# Fitting a minibinder to a four-helix bundle

A protein surface that mixes hydrocarbon with charge poses an awkward problem. A binder must cover the nonpolar groups, yet each charge it screens from water needs some compensating interaction. The site considered here, on a four-helix bundle protein from the FCB group of bacteria, is such a surface: aromatic and aliphatic side chains lie among acidic and basic ones.

Target sequence: MRQNDLLIRTFTFGVNCLKFLRILPNDPEGKLIRFQLGKSATSIGANYEESQTGSSKADFKNKVKIALREARESNFWLRVLEKLDGYDSEEFKALLNESNELKNILATIVNNTKL

Starting binder, 72 residues: MIELTERERALYERVMRAQESGNFDDLFAGIDPIEMLKAAFFLQENGRITEDDLKRILQSKPFEDFAERAAQ

In silico complex, binder last:
């Protein structure tokens, strides 16, 4: 994955999650997941973008680790939604799959960044 | 075949007792609810609890109470 491609991809994931989260009901579970997933999904791109401005390899790795944590969190909340009935659209499945792919890509970057 | 951490084993035992008694009040006691849910997903993925068990956890009073507190 080229660096610019991942910047666009992480940003787009955050935006697409925000659009999707509009459909959640305003019950306690919906409010919880809207807040938690909205925060984690948009934080992936924010932290990955910040990693591109660092001056050291250690700084880069630390910022990508934060993005990875946010991708894992996003994947988790989407899996929670999967177990709550009524979330099986193609849009939802695409988000769930993308969260897993971003998690794996970021984990590989962290693992391959030797200090 | 997968070895469980102490937390995962404790959750497994709590789920089994809760199913027998119908009492889920201790399910989240002393454990962060998000960490409890993550452990529950791990147990289900590794065949230690069923998908139905996981759905019952997500529909349980302790989870509903957690969601209500977090929504405030």
């Amino acid at each position: 994955m080229r660096q610019n491609d991942l910047l666009i991809r992480t940003f787009t994931f955050g935006v697409n999650c925000l659009k999707f989260l509009r459909i959640l009901p305003n019950d306690p579970e919906g409010k919880l997941i809207r807040f938690q997933l909205g925060k984690s999904a948009t934080s992936i791109g924010a932290n990955y973008e910040e990693s591109q401005t660092g001056s050291s390899k250690a700084d880069f790795k630390n910022k990508v680790k934060i993005a990875l944590r946010e991708a894992r969190e996003s994947n988790f909340w989407l899996r929670v939604l999967e177990k709550l009935d009524g979330y099986d659209s193609e849009e939802f499945k695409a988000l769930l799959n993308e969260s897993n792919e971003l998690k794996n890509i970021l984990a590989t970057i962290v693992n391959n960044t030797k200090l | 075949m997968i070895e469980l951490t102490e937390r995962e084993r404790a959750l497994y035992e709590r789920v089994m007792r809760a199913q027998e008694s119908g009492n889920f009040d201790d399910l989240f006691a002393g454990i962060d609810p998000i960490e409890m849910l993550k452990a529950a997903f791990f147990l289900q993925e590794n065949g230690r609890i069923t998908e139905d068990d996981l759905k019952r956890i997500l529909q349980s009073k302790p989870f509903e109470d957690f969601a209500e507190r977090a929504a405030q």

All structures and binding effects described here come from computation, and none is an experimental measurement.

The site is mostly helical. One stretch of the target supplies P28, E29, K31 and L32, and another supplies F76, W77, R79, V80 and K83, followed by L84 and D85 in a loop. Binder helices 3 and 4 face the latter stretch, and helix 5 the former. Mutations are always in the binder, and each mutant is compared with the baseline, the best design up to that point.

## 1. K38E, E51K and K55E

This triple charge reversal weakens predicted binding. In the baseline, K38 on helix 3 forms a salt bridge with target E73 and lies against target F76. On helix 4, E51 pairs with target K83, which K55 only grazes. The mutant has no reliable modelled placement. Swapping two salt bridges for like-charge pairs is a plausible cause, but the mutations cannot be judged separately.

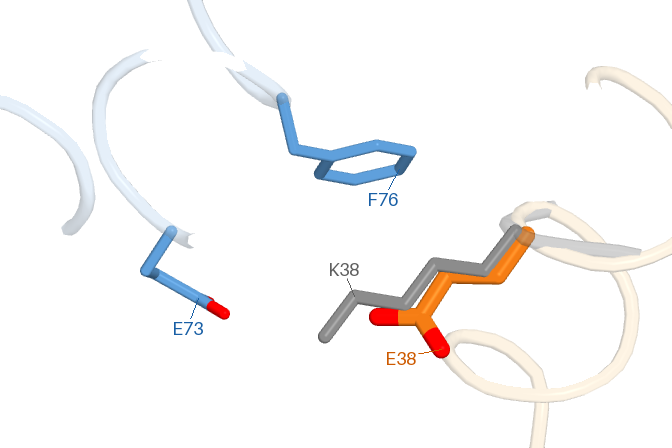
K38E near target E73 and F76, with the mutant overlaid on the baseline pose, the old side chain gray, the new one orange and target residues blue. These views use one predicted model apiece and draw its polar contacts as dashes; a bond that most other predictions lack is treated as absent in the text.

## 2. E45M, A67V and E68R

Predicted binding is weaker with these three mutations. E45 on helix 3 had formed a salt bridge with target R79, which methionine cannot do. On helix 5, A67 had rested against target P28 and E29, and E68 against P28. Lost charge pairing or crowding by larger side chains could be responsible, though the mutant's position is too uncertain to tell.

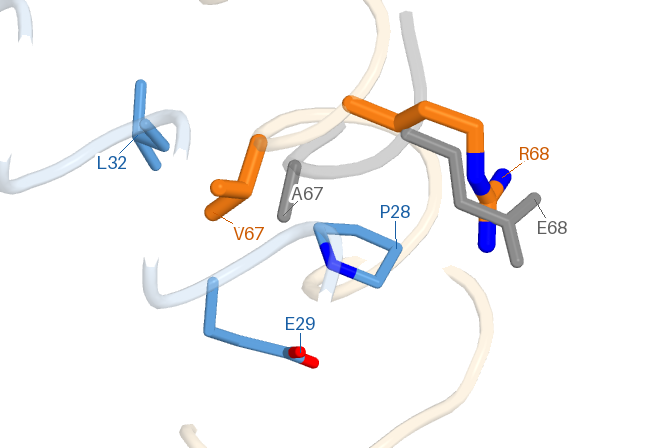
A67V and E68R near target P28, E29 and L32, with the mutant overlaid on the baseline pose.

## 3. F41L, Q44E and L58V

Together these mutations strengthen predicted binding. On helix 3, L41 keeps the phenylalanine's contacts with target F76, R79 and K83 but gives up V80. Q44 scarcely reached K83, whereas E44 lies along it and forms a salt bridge. On helix 4, the change to valine shifts position 58 from target K83 to E29.

Elsewhere, binder L37 gains contact with target W77, and binder K55 pairs with target D85. Binder K38 loses its bridge to E73, and A67 its contact with E29. Smaller side chains may let the helices settle differently, but no single mutation can be credited. This mutant becomes the baseline.

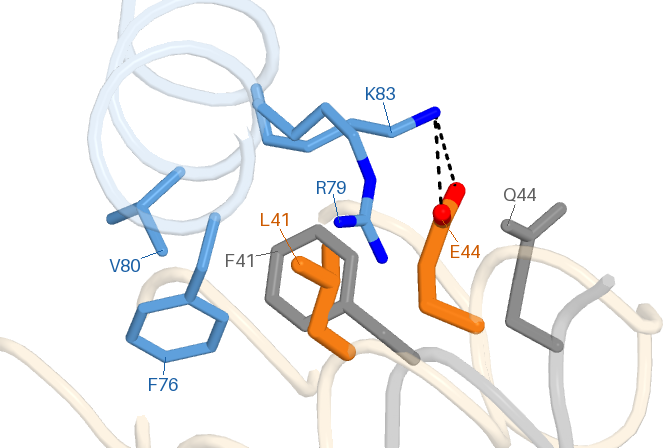
F41L and Q44E with target F76, R79, V80 and K83.

## 4. I34E

With I34E, predicted binding is much weaker. The isoleucine, on helix 3, sits against target W77, a natural match of branched hydrocarbon and aromatic ring. The mutant finds no dependable docking position, probably because a carboxylate is costly to remove from water and gains little against a tryptophan face.

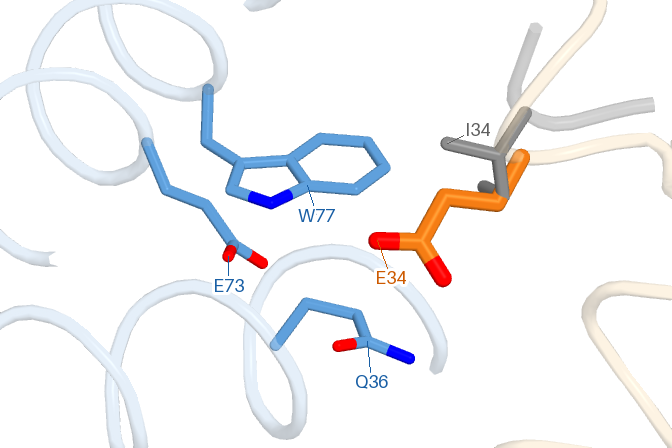
I34E with target Q36, E73 and W77.

## 5. K38R

K38R gives stronger predicted binding. Lysine and arginine both lie against target F76, so the contacts alone do not explain the gain. Arginine keeps the positive charge but spreads it over a flat guanidinium group, which may suit an aromatic neighbor better. R38 is carried into the baseline.

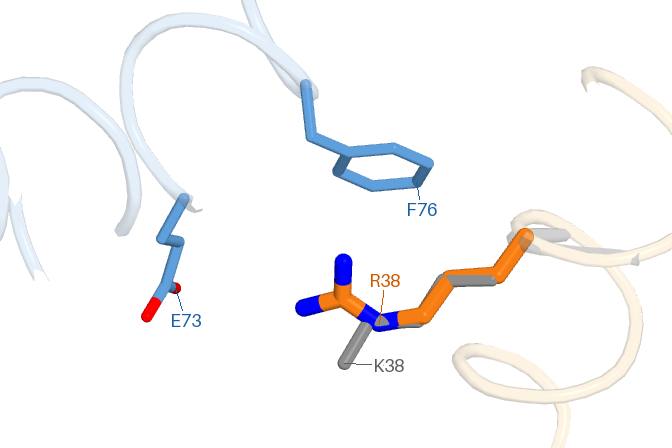
K38R with target E73 and F76.

## 6. V58Y

Predicted binding becomes much weaker on introducing V58Y. The valine on helix 4 touches target E29, and the tyrosine mutant cannot be placed with confidence. Both leucine and valine have been accommodated here, so a long, rigid aromatic side chain may simply need more room than is available.

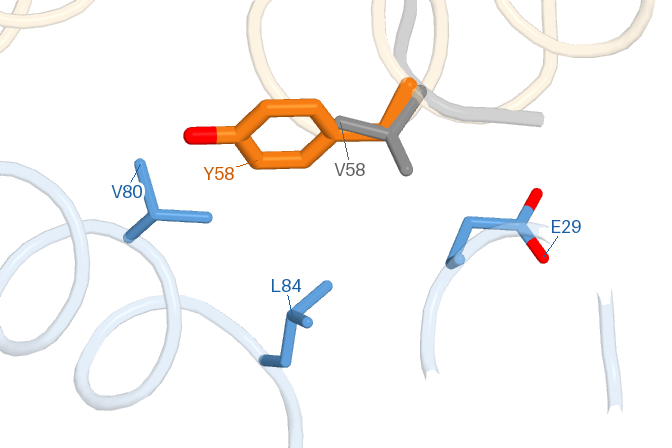
V58Y with target E29, V80 and L84.

## 7. E51H

The E51H mutant has much weaker predicted binding. In this baseline, E51 on helix 4 lies against target K83 without the salt bridge of the starting design. No trustworthy complex emerges with histidine. Its polar ring may fit poorly beside the lysine, but this mutation alters shape and charge at once.

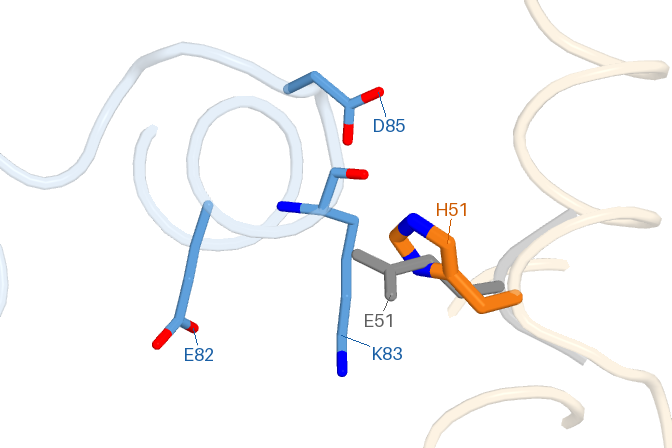
E51H with target E82, K83 and D85.

## 8. E64Q

E64Q makes predicted binding much stronger. E64 on helix 5 had placed its negative charge close to that of target E29. Glutamine is nearly the same size, but neutral and able to donate hydrogen bonds. It makes one to E29 and also rests against target P28. The likely benefit is that a repulsion becomes an attraction with little change in shape. Q64 joins the baseline.

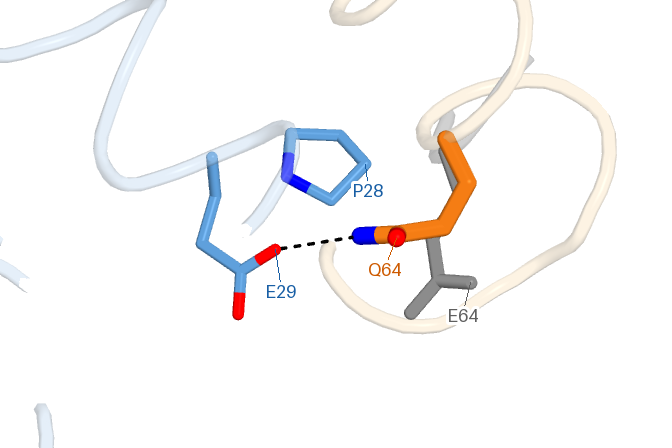
E64Q with target P28 and E29.

## 9. E45Y, Q64S and A67Y

Much weaker predicted binding follows from this combination, and its docking is uncertain. Tyrosine at 45 removes the charge that paired with target R79. Serine may be too short to reproduce Q64's contacts with target P28 and E29. Tyrosine at 67 adds a large ring where a methyl group had fitted against target P28 and L32. Any of these could contribute.

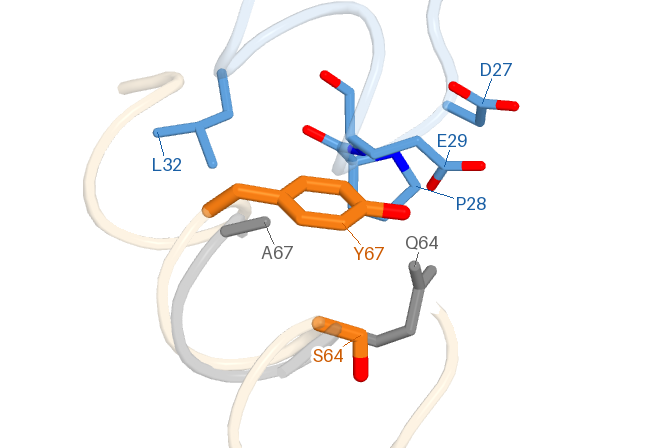
A67Y and Q64S near target D27, P28, E29 and L32, with the mutant overlaid on the baseline pose.

## 10. R38W

For R38W, predicted binding is much weaker. Tryptophan still contacts target F76, as arginine did, so no lost contact accounts for the result. Lysine and arginine share flexibility and positive charge, and either property may matter near target E73. An aromatic neighbor does not necessarily call for an aromatic partner.

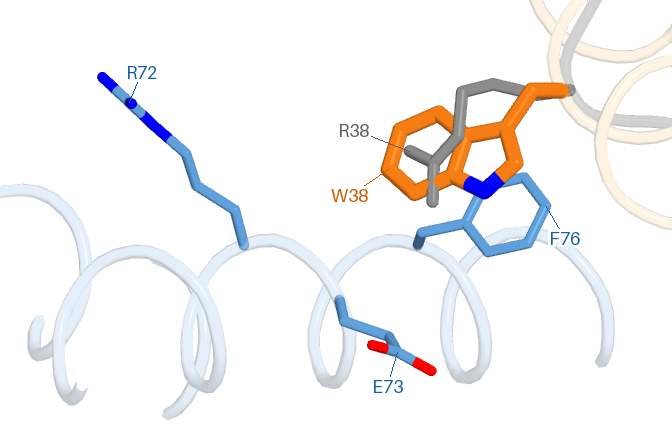
R38W with target R72, E73 and F76.

## 11. E51I

E51I leaves predicted binding about the same. Isoleucine lies against target K83 as glutamate did, and binder V58 gains a contact with target L84. The acid at 51 therefore appears dispensable in this baseline, perhaps because contact with the lysine's hydrocarbon stem is enough. Histidine's poor showing then probably reflects its ring more than the missing negative charge. The baseline keeps E51.

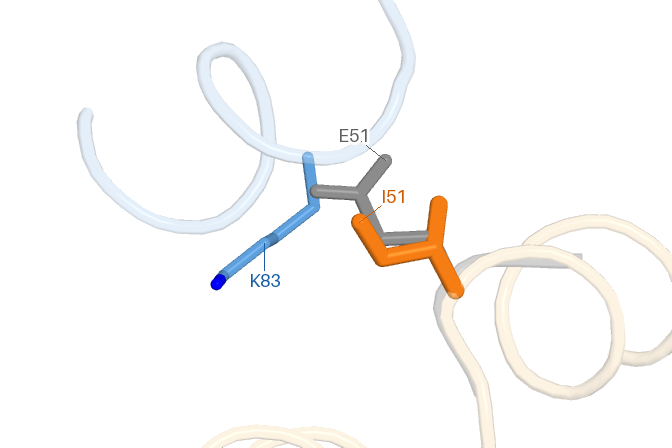
E51I with target K83.

## 12. F66Y

Predicted binding is essentially unchanged by F66Y. Either ring, projecting from helix 5, rests against target L32. The added hydroxyl seems to be tolerated without finding a useful partner, and F66 stays.

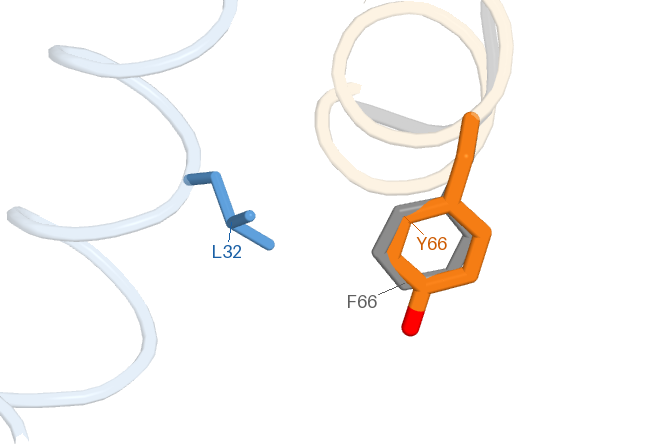
F66Y with target L32.

## 13. M16L, I57V and Q59K

These mutations have little net effect on predicted binding. Position 16 on helix 1 and position 57 on helix 4 make no consistent target contact before or after. Q59, also on helix 4, had none either, but K59 forms salt bridges with target D27 and E29 and lies against the latter. Exposed ion pairs often gain little over hydration, or the other mutations may offset a benefit. None is retained.

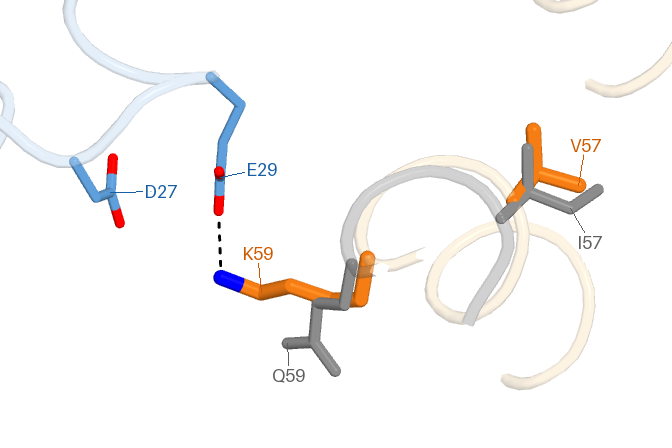
Q59K and I57V with target D27 and E29.

## 14. E45N, Q64P and E68S

This set makes predicted binding much weaker and leaves no convincing bound arrangement. Asparagine cannot reproduce E45's salt bridge to target R79. Proline removes Q64's hydrogen bond to target E29 and may distort helix 5. E68 had only brushed target P28, making it a less obvious suspect, although the effects are not separated.

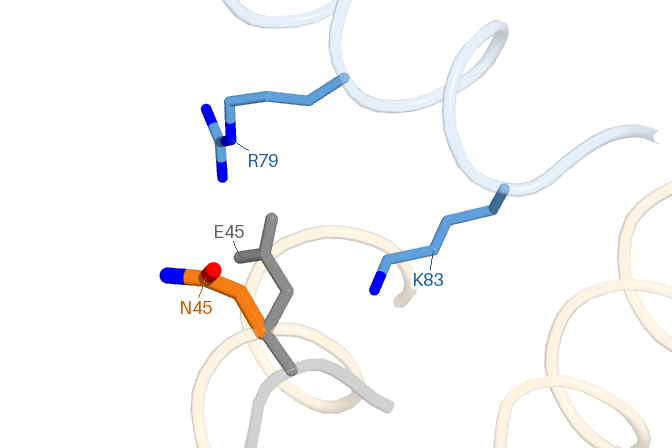
E45N near target R79 and K83, with the mutant overlaid on the baseline pose.

## 15. I34E

Made again in the baseline that now carries R38 and Q64, I34E gives weaker predicted binding. This time the complex can be interpreted: the contact with target W77 disappears, and E34 sits close to the like charge of target E73. Binder R38 gains a salt bridge to E73, which apparently does not compensate. Both backgrounds favor isoleucine.

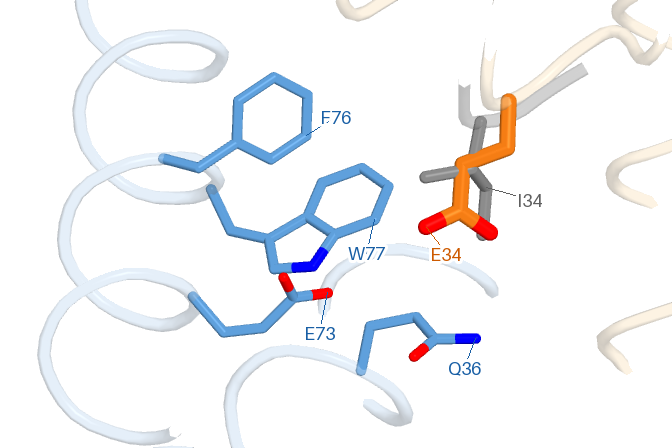
I34E with target Q36, E73, F76 and W77.

## 16. E44Q

Restoring the original glutamine with E44Q leaves predicted binding about level. Q44 stays against target K83 and replaces the salt bridge with a hydrogen bond. A neutral polar partner thus seems sufficient, suggesting that the gain in mutant 3 owed more to F41L, L58V or both. E44 remains in the baseline.

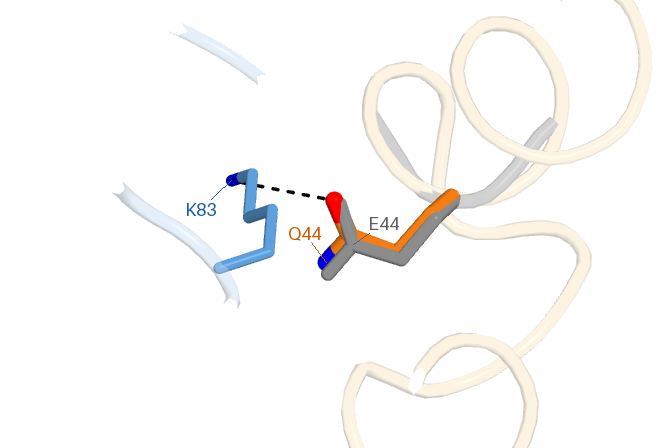
E44Q with target K83.

## The resulting design

The best design carries K38R, F41L, Q44E, L58V and E64Q. Its predicted binding is much stronger than that of the starting binder, and its interface is modelled with confidence.

Final sequence: MIELTERERALYERVMRAQESGNFDDLFAGIDPIEMLRAALFLEENGRITEDDLKRIVQSKPFQDFAERAAQ

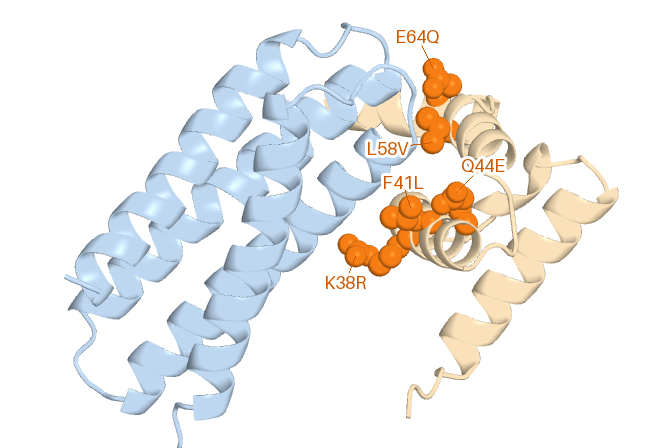
The final complex, with the target pale blue, the binder pale orange and side chains that differ from the start as orange spheres.

## What this target asks of a binder

The predictions favor an aliphatic patch on helix 3, with binder I34, L37 and L41 covering target F76, W77 and V80 between them. Beside F76, position 38 does best with arginine. Target K83 accepts glutamate or glutamine at 44, and glutamate or isoleucine at 51. Binder E45 pairs with target R79, and binder K55 with target D85. Every mutant lacking E45 has weaker predicted binding, though each carries other mutations too.

Near target P28, E29 and L32, the predictions favor a neutral hydrogen-bond donor, glutamine, at 64, and accept phenylalanine or tyrosine at 66. Compact V58 and A67 suit the modelled interface, although neither is shown to be an advantage in isolation.

The predictions argue against acids at 34 and 64, both near target glutamates, and against tryptophan at 38, histidine at 51 and tyrosine at 58. At this site they reward matched shape and relief of repulsion more consistently than added salt bridges.